A binder to this site on ribosomal protein L27 from Monodopsidaceae faces a mixed chemical problem: greasy and aromatic side chains lie among positively charged ones. Covering the former is usually favorable, but taking water away from a charge is costly unless a polar partner replaces it.

Target sequence: MGIIKPGKVVVVLAGRYAGKKAVVVKALDEGSVDKRFPHAIVCGIDVAPRKVTRSMNKKTIKRKSKVKPFVKAINYTHILPTRYVVDIDLKKAEEPTDDRKALKRAIRKTLEERYLDQASIAAKSERKSQGTAYFYKKLRF

The starting binder is a nanobody, numbered sequentially along its chain: QVQLQESGGGLVQAGGSLRLSCAASGNTDDLNYMGWYRQAPGKEREFVAAIDRGGRTYYADSVKGRFTISRDNAKNTVYLQMNSLKPEDTAVYYCASLDGDYWGQGTQVTVSS

Co-folded model of the target and the binder:
């Protein structure tokens, strides 16, 4: 319920990304060498994608499905775990990198592809993931 | 569907106290936690406090030590005890549950010098 573990959707409570949704990639309950407090590596959505429909052309779908991601280490006291879990492969963000621009581009691609895959499965919506839909929806925060 | 109703706001002098209540009705079984957010005129809405079903609490740094959130699960009601109030605490206070994006209509808290 309040357990912070990989795949959990959280809401950021403070700082630059307050009100934004994120997914836990790595949970560091006892901290790390650099951060000696409980924290999580999260991948989140800074700017959410817009709604797409089947009637839109490819150019419009590509424009509306753009996602602006963030990757950040956040203290457990600044995230609110939700009941939702997602199965998005974000393992590339688990480890530190010298090339954060490349990491963000890769995360953006993964998130955009997952969003479009969800949107394109209209005939099979009965098996939709509630957690994925929640993750991409902007809060009224 | 969930409905949230705030009460307990008002005018109070600095250093004083107020207790806000938020009653939830409807299909509340799906709510994991409820919380308080506030918005002063011309400013962005900010997090104040939240409490989950298990009683775990979360506070904004600006209110730690002065505000206490609690809940009564039998009544589906969450309380915010606000002590040592400052003029900076003046805002509309909203009860919310972010699990379902449910918000109350807000209650005004005004703290005068």

All structures and outcomes here are computed rather than measured, and each change in binding reflects how a predictive model rates that variant's interface.

## Round 1: D101->T

Q: What happens when threonine replaces this aspartate in the binder's CDR3 loop?

A: Binding is predicted to suffer, so the starting design remains the running best. D101 lies against target L139 and R140, holding R140 through a salt bridge and a backbone hydrogen bond. The variant cannot be placed reliably, plausibly because neutral threonine gives up that charge pairing.

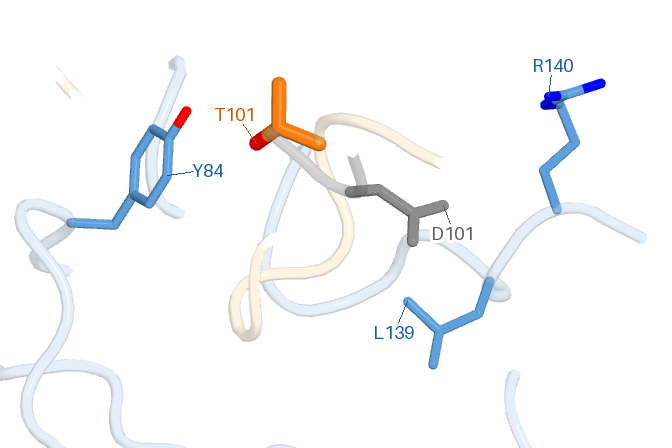
D101->T, with the old side chain gray, the new one orange, and target Y84, L139 and R140 blue. In every panel, a dashed line is a polar contact in that particular model; only those that persist from model to model count as bonds in the text.

## Round 2: Y102->W

Q: How does a larger aromatic ring fare at the next CDR3 position?

A: It brings a predicted gain, and W102 joins the running best. Both tyrosine and tryptophan only graze target R140, so the contacts do not explain the difference.

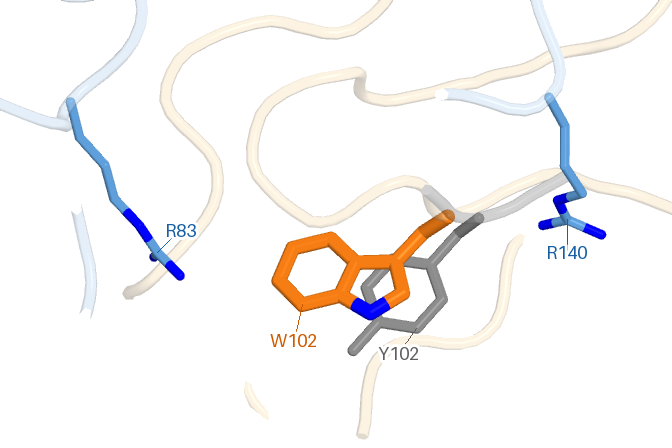
Y102->W with target R83 and R140.

## Round 3: Y58->F/W102->Y

Q: What if CDR2 residue 58 loses its hydroxyl while position 102 returns to tyrosine?

A: The pair scores below the running best and is dropped. Y58 rests on target L80 and W102 skims target R140, but the variant has no dependable placement for comparison. Undoing round 2 could account for the loss, leaving phenylalanine's own effect unknown.

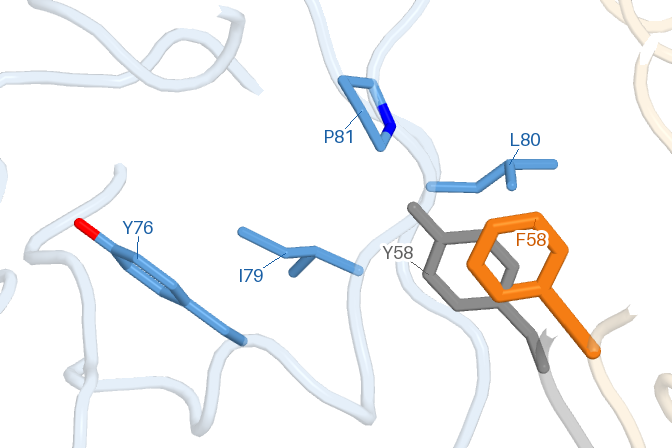
Y58->F with target Y76, I79, L80 and P81.

## Round 4: L98->M

Q: What comes of exchanging leucine for methionine in CDR3?

A: A large predicted loss follows, and leucine stays. L98 nestles against target V11, L139 and F141, with a backbone hydrogen bond to Y134. The methionine variant yields no trustworthy complex. Both residues are hydrophobic, which suggests that this patch needs leucine's branched shape as well.

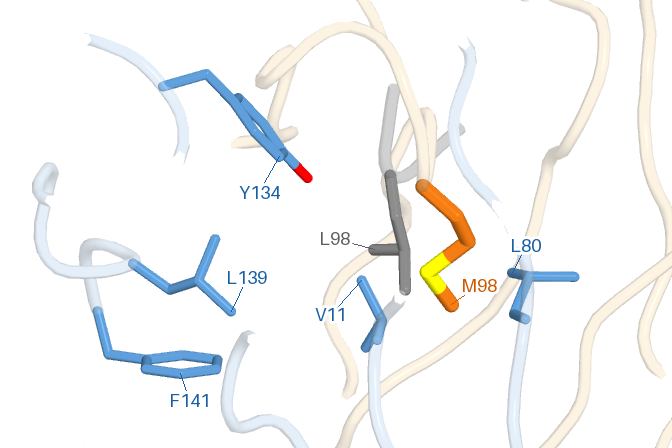
L98->M with target V11, Y134, L139 and F141.

## Round 5: D101->E

Q: How does a longer acid do at binder position 101?

A: It is expected to reduce affinity sharply and is discarded. Glutamate keeps the charge that D101 offers target R140, yet the binding geometry becomes uncertain. Its extra methylene may make the salt bridge and backbone hydrogen bond hard to satisfy together.

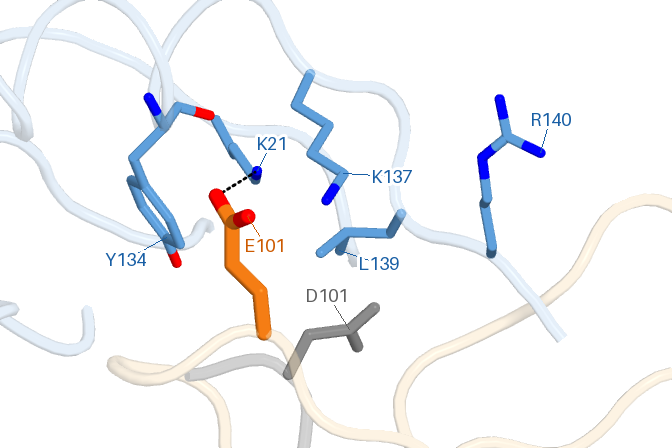
D101->E with target K21, K137, L139 and R140.

## Round 6: D101->N

Q: What about asparagine, a neutral residue of aspartate's size?

A: It scores below the running best, so D101 stays. N101 loses the salt bridge and backbone hydrogen bond to target R140, merely brushing it and nearby residues. Elsewhere, binder Y37 and W103 gain contacts, but L98 leaves target V11 and F141, and binder D30 loses its bond to target R83. The charge pair may therefore help seat the wider interface.

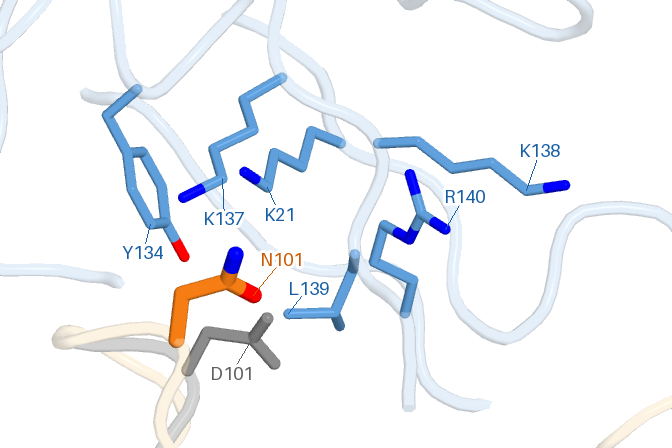
D101->N with target K21, Y134, K137, K138, L139 and R140.

## Round 7: D52->N/L98->I

Q: What results from neutralizing a CDR2 aspartate while swapping the CDR3 leucine for its isomer?

A: The combination is predicted to impair binding severely, and neither mutation is kept. D52 has no consistent target partner, whereas L98 meets target V11, L139 and F141. Isoleucine branches nearer the backbone and may fit poorly there, but the variant's placement is unreliable and neither mutation is tested alone.

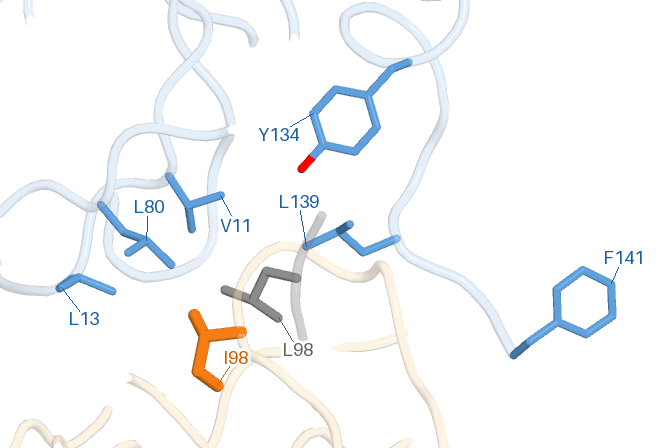
L98->I with target V11, L13, L139 and F141.

## Round 8: D101->W

Q: How does the design respond to a bulky aromatic at position 101?

A: It scores far below the running best and is set aside. No credible bound arrangement emerges. Tryptophan cannot form the salt bridge to target R140, and its ring may also crowd the space beside target L139.

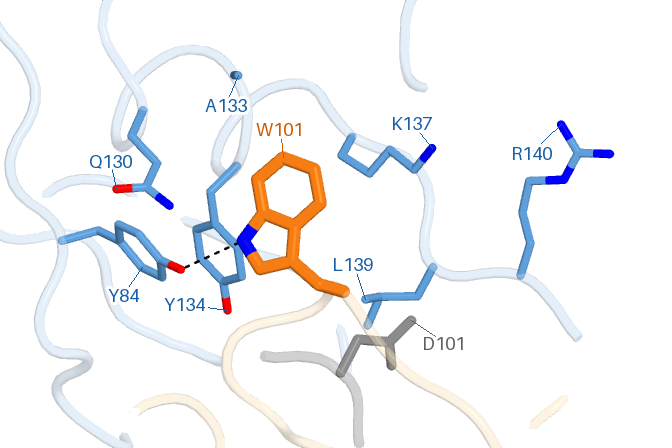
D101->W with target Y134, K137, L139 and R140.

## Round 9: Y58->R/D99->L

Q: What if CDR2 gains a positive charge and CDR3 trades an acid for leucine?

A: The predicted loss is large, and both mutations are rejected. Y58 contacts target L80, while D99 touches target T82 and makes a backbone hydrogen bond to Y84. The new contacts are uncertain. Both changes make the binder more positive, which may suit this basic target poorly, though their effects cannot be separated.

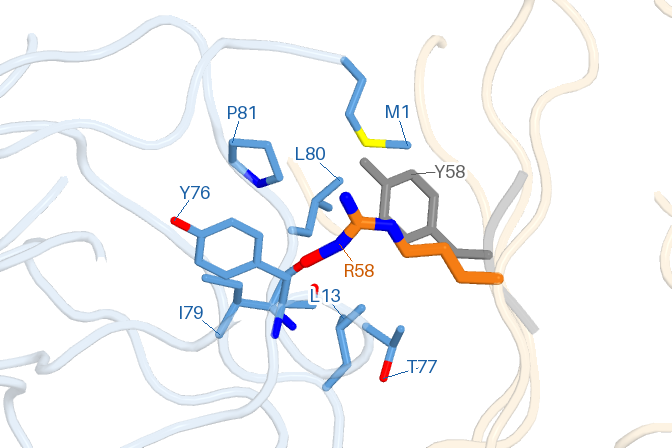
Y58->R with target L13, T77, L80 and P81.

## Round 10: D30->G/D99->E

Q: What follows from putting glycine in CDR1 and lengthening the acid at CDR3 position 99?

A: The pair is expected to enhance affinity greatly and becomes the running best. G30 keeps the backbone hydrogen bond to target R83, which needs no side chain. E99 retains the contacts with target T82 and Y84 and now also lies against R83, forming a salt bridge and a hydrogen bond to its backbone. Glutamate's reach is a plausible cause, but glycine's flexibility may contribute too.

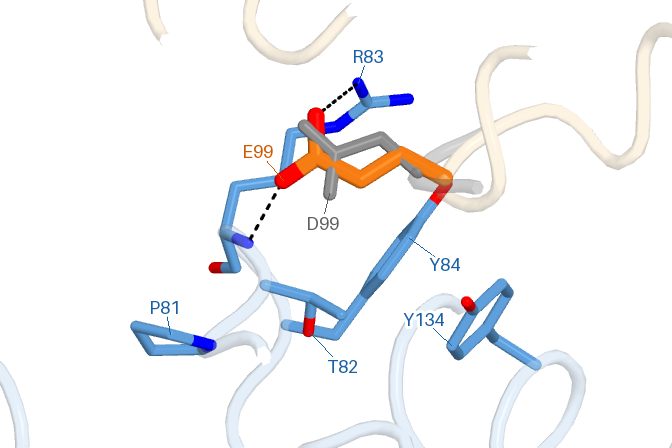
D99->E with target T82, R83 and Y84.

## Round 11: Y58->M

Q: How does methionine compare with tyrosine in CDR2?

A: It scores above the running best and is carried forward. Y58 leans on target L80 and P81, whereas M58 settles against L13 and T77. A flexible, nonpolar chain may follow this surface better than a rigid ring.

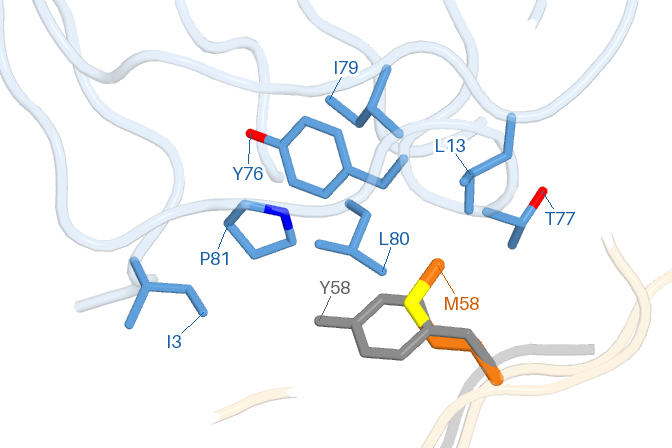
Y58->M with target L13, T77, L80 and P81.

## Round 12: G30->R

Q: What does arginine do in place of the CDR1 glycine?

A: Predicted binding is essentially unchanged, and G30 stays. The backbone hydrogen bond to target R83 gives way to a close approach between two positive charges. That looks unfavorable, so the contacts do not explain the even result.

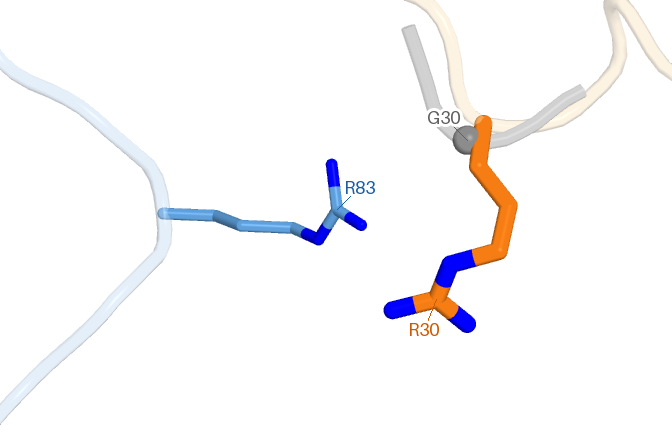
G30->R with target R83.

## Round 13: L98->T

Q: How does a smaller, polar residue fare at CDR3 position 98?

A: It is predicted to weaken binding greatly and is not adopted. T98 preserves the backbone hydrogen bond to target Y134 and touches L139, but lacks leucine's packing against V11 and F141. The backbone bond apparently cannot make up for that lost hydrophobic contact.

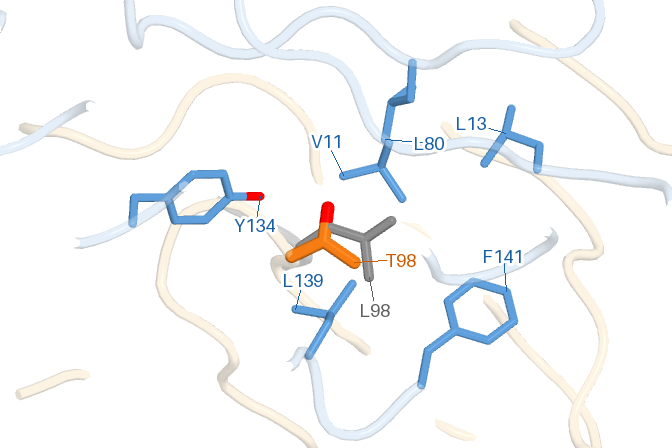
L98->T with target V11, Y134, L139 and F141.

## Round 14: G30->D/M58->F

Q: What if aspartate returns to CDR1 while phenylalanine enters CDR2?

A: This variant scores far below the running best, which keeps G30 and M58. D30 makes only glancing contact with target R83, losing the backbone bond, and F58 meets target L13 and L80 instead of L13 and T77. The binder also shifts, and its L98 parts from target F141. That movement may underlie the loss, and either mutation could cause it.

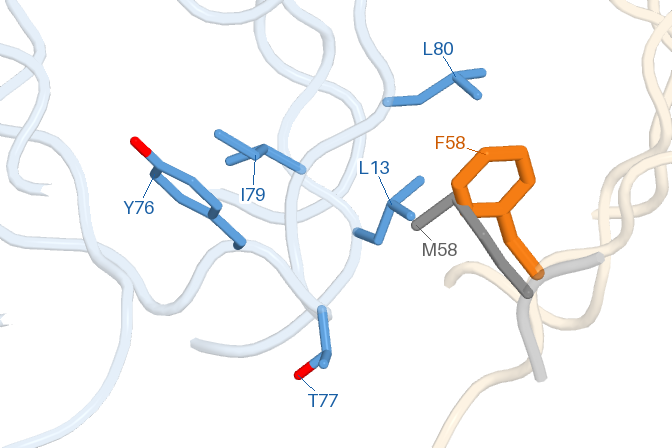
M58->F with target L13, T77 and L80.

## Round 15: L98->A

Q: What is the effect of trimming the side chain at binder position 98 to a methyl group?

A: Affinity is expected to fall steeply, so L98 remains. The model finds no convincing way to seat the variant. Alanine is probably too short to reach target V11 and F141 as leucine does.

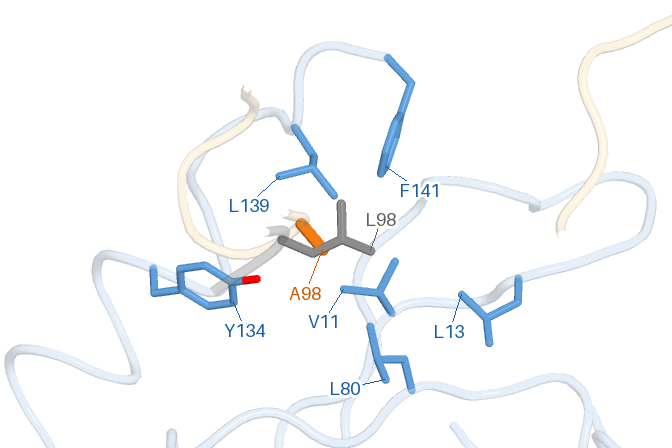
L98->A with target V11, Y134, L139 and F141.

## What the target asks for

The overall best design comes from round 11. It carries D30->G/Y58->M/D99->E/Y102->W and is predicted to bind far better than the start, with a confidently modelled interface.

Final sequence: QVQLQESGGGLVQAGGSLRLSCAASGNTDGLNYMGWYRQAPGKEREFVAAIDRGGRTMYADSVKGRFTISRDNAKNTVYLQMNSLKPEDTAVYYCASLEGDWWGQGTQVTVSS

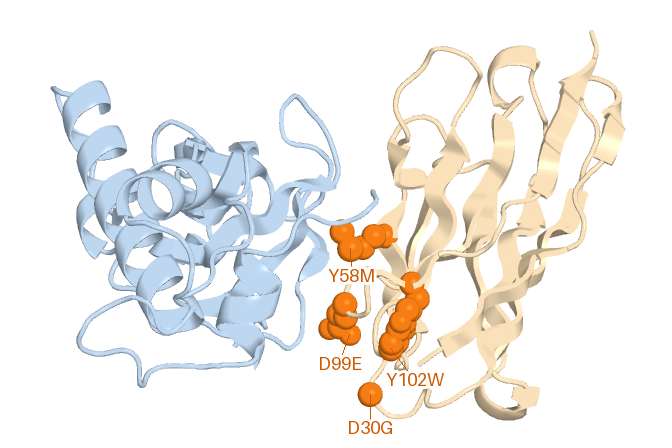
The final complex, with the target pale blue, the binder pale orange and side chains that differ from the start as orange spheres.

The predictions favor two closely fitted anchors in CDR3. Position 98 needs leucine against target V11 and F141, with methionine, threonine and alanine all faring much worse. Position 101 needs a short acid to pair with target R140, since neither matching aspartate's charge nor matching its size is enough. Around these anchors, binder Y33 covers target L80 and P81, framework residues Y37, R45 and W103 meet target F141, and binder F47 meets target L13, although none of these is varied.

The predictions also favor flexible, nonpolar methionine at 58 against target L13 and T77, and tryptophan at 102 for reasons the contacts leave open. Glutamate at 99 and glycine at 30 are favored as a pair, both engaging target R83, though position 30 also tolerates arginine. The changes to avoid are reshaping L98, lengthening or neutralizing D101, and the combinations Y58->R/D99->L and G30->D/M58->F.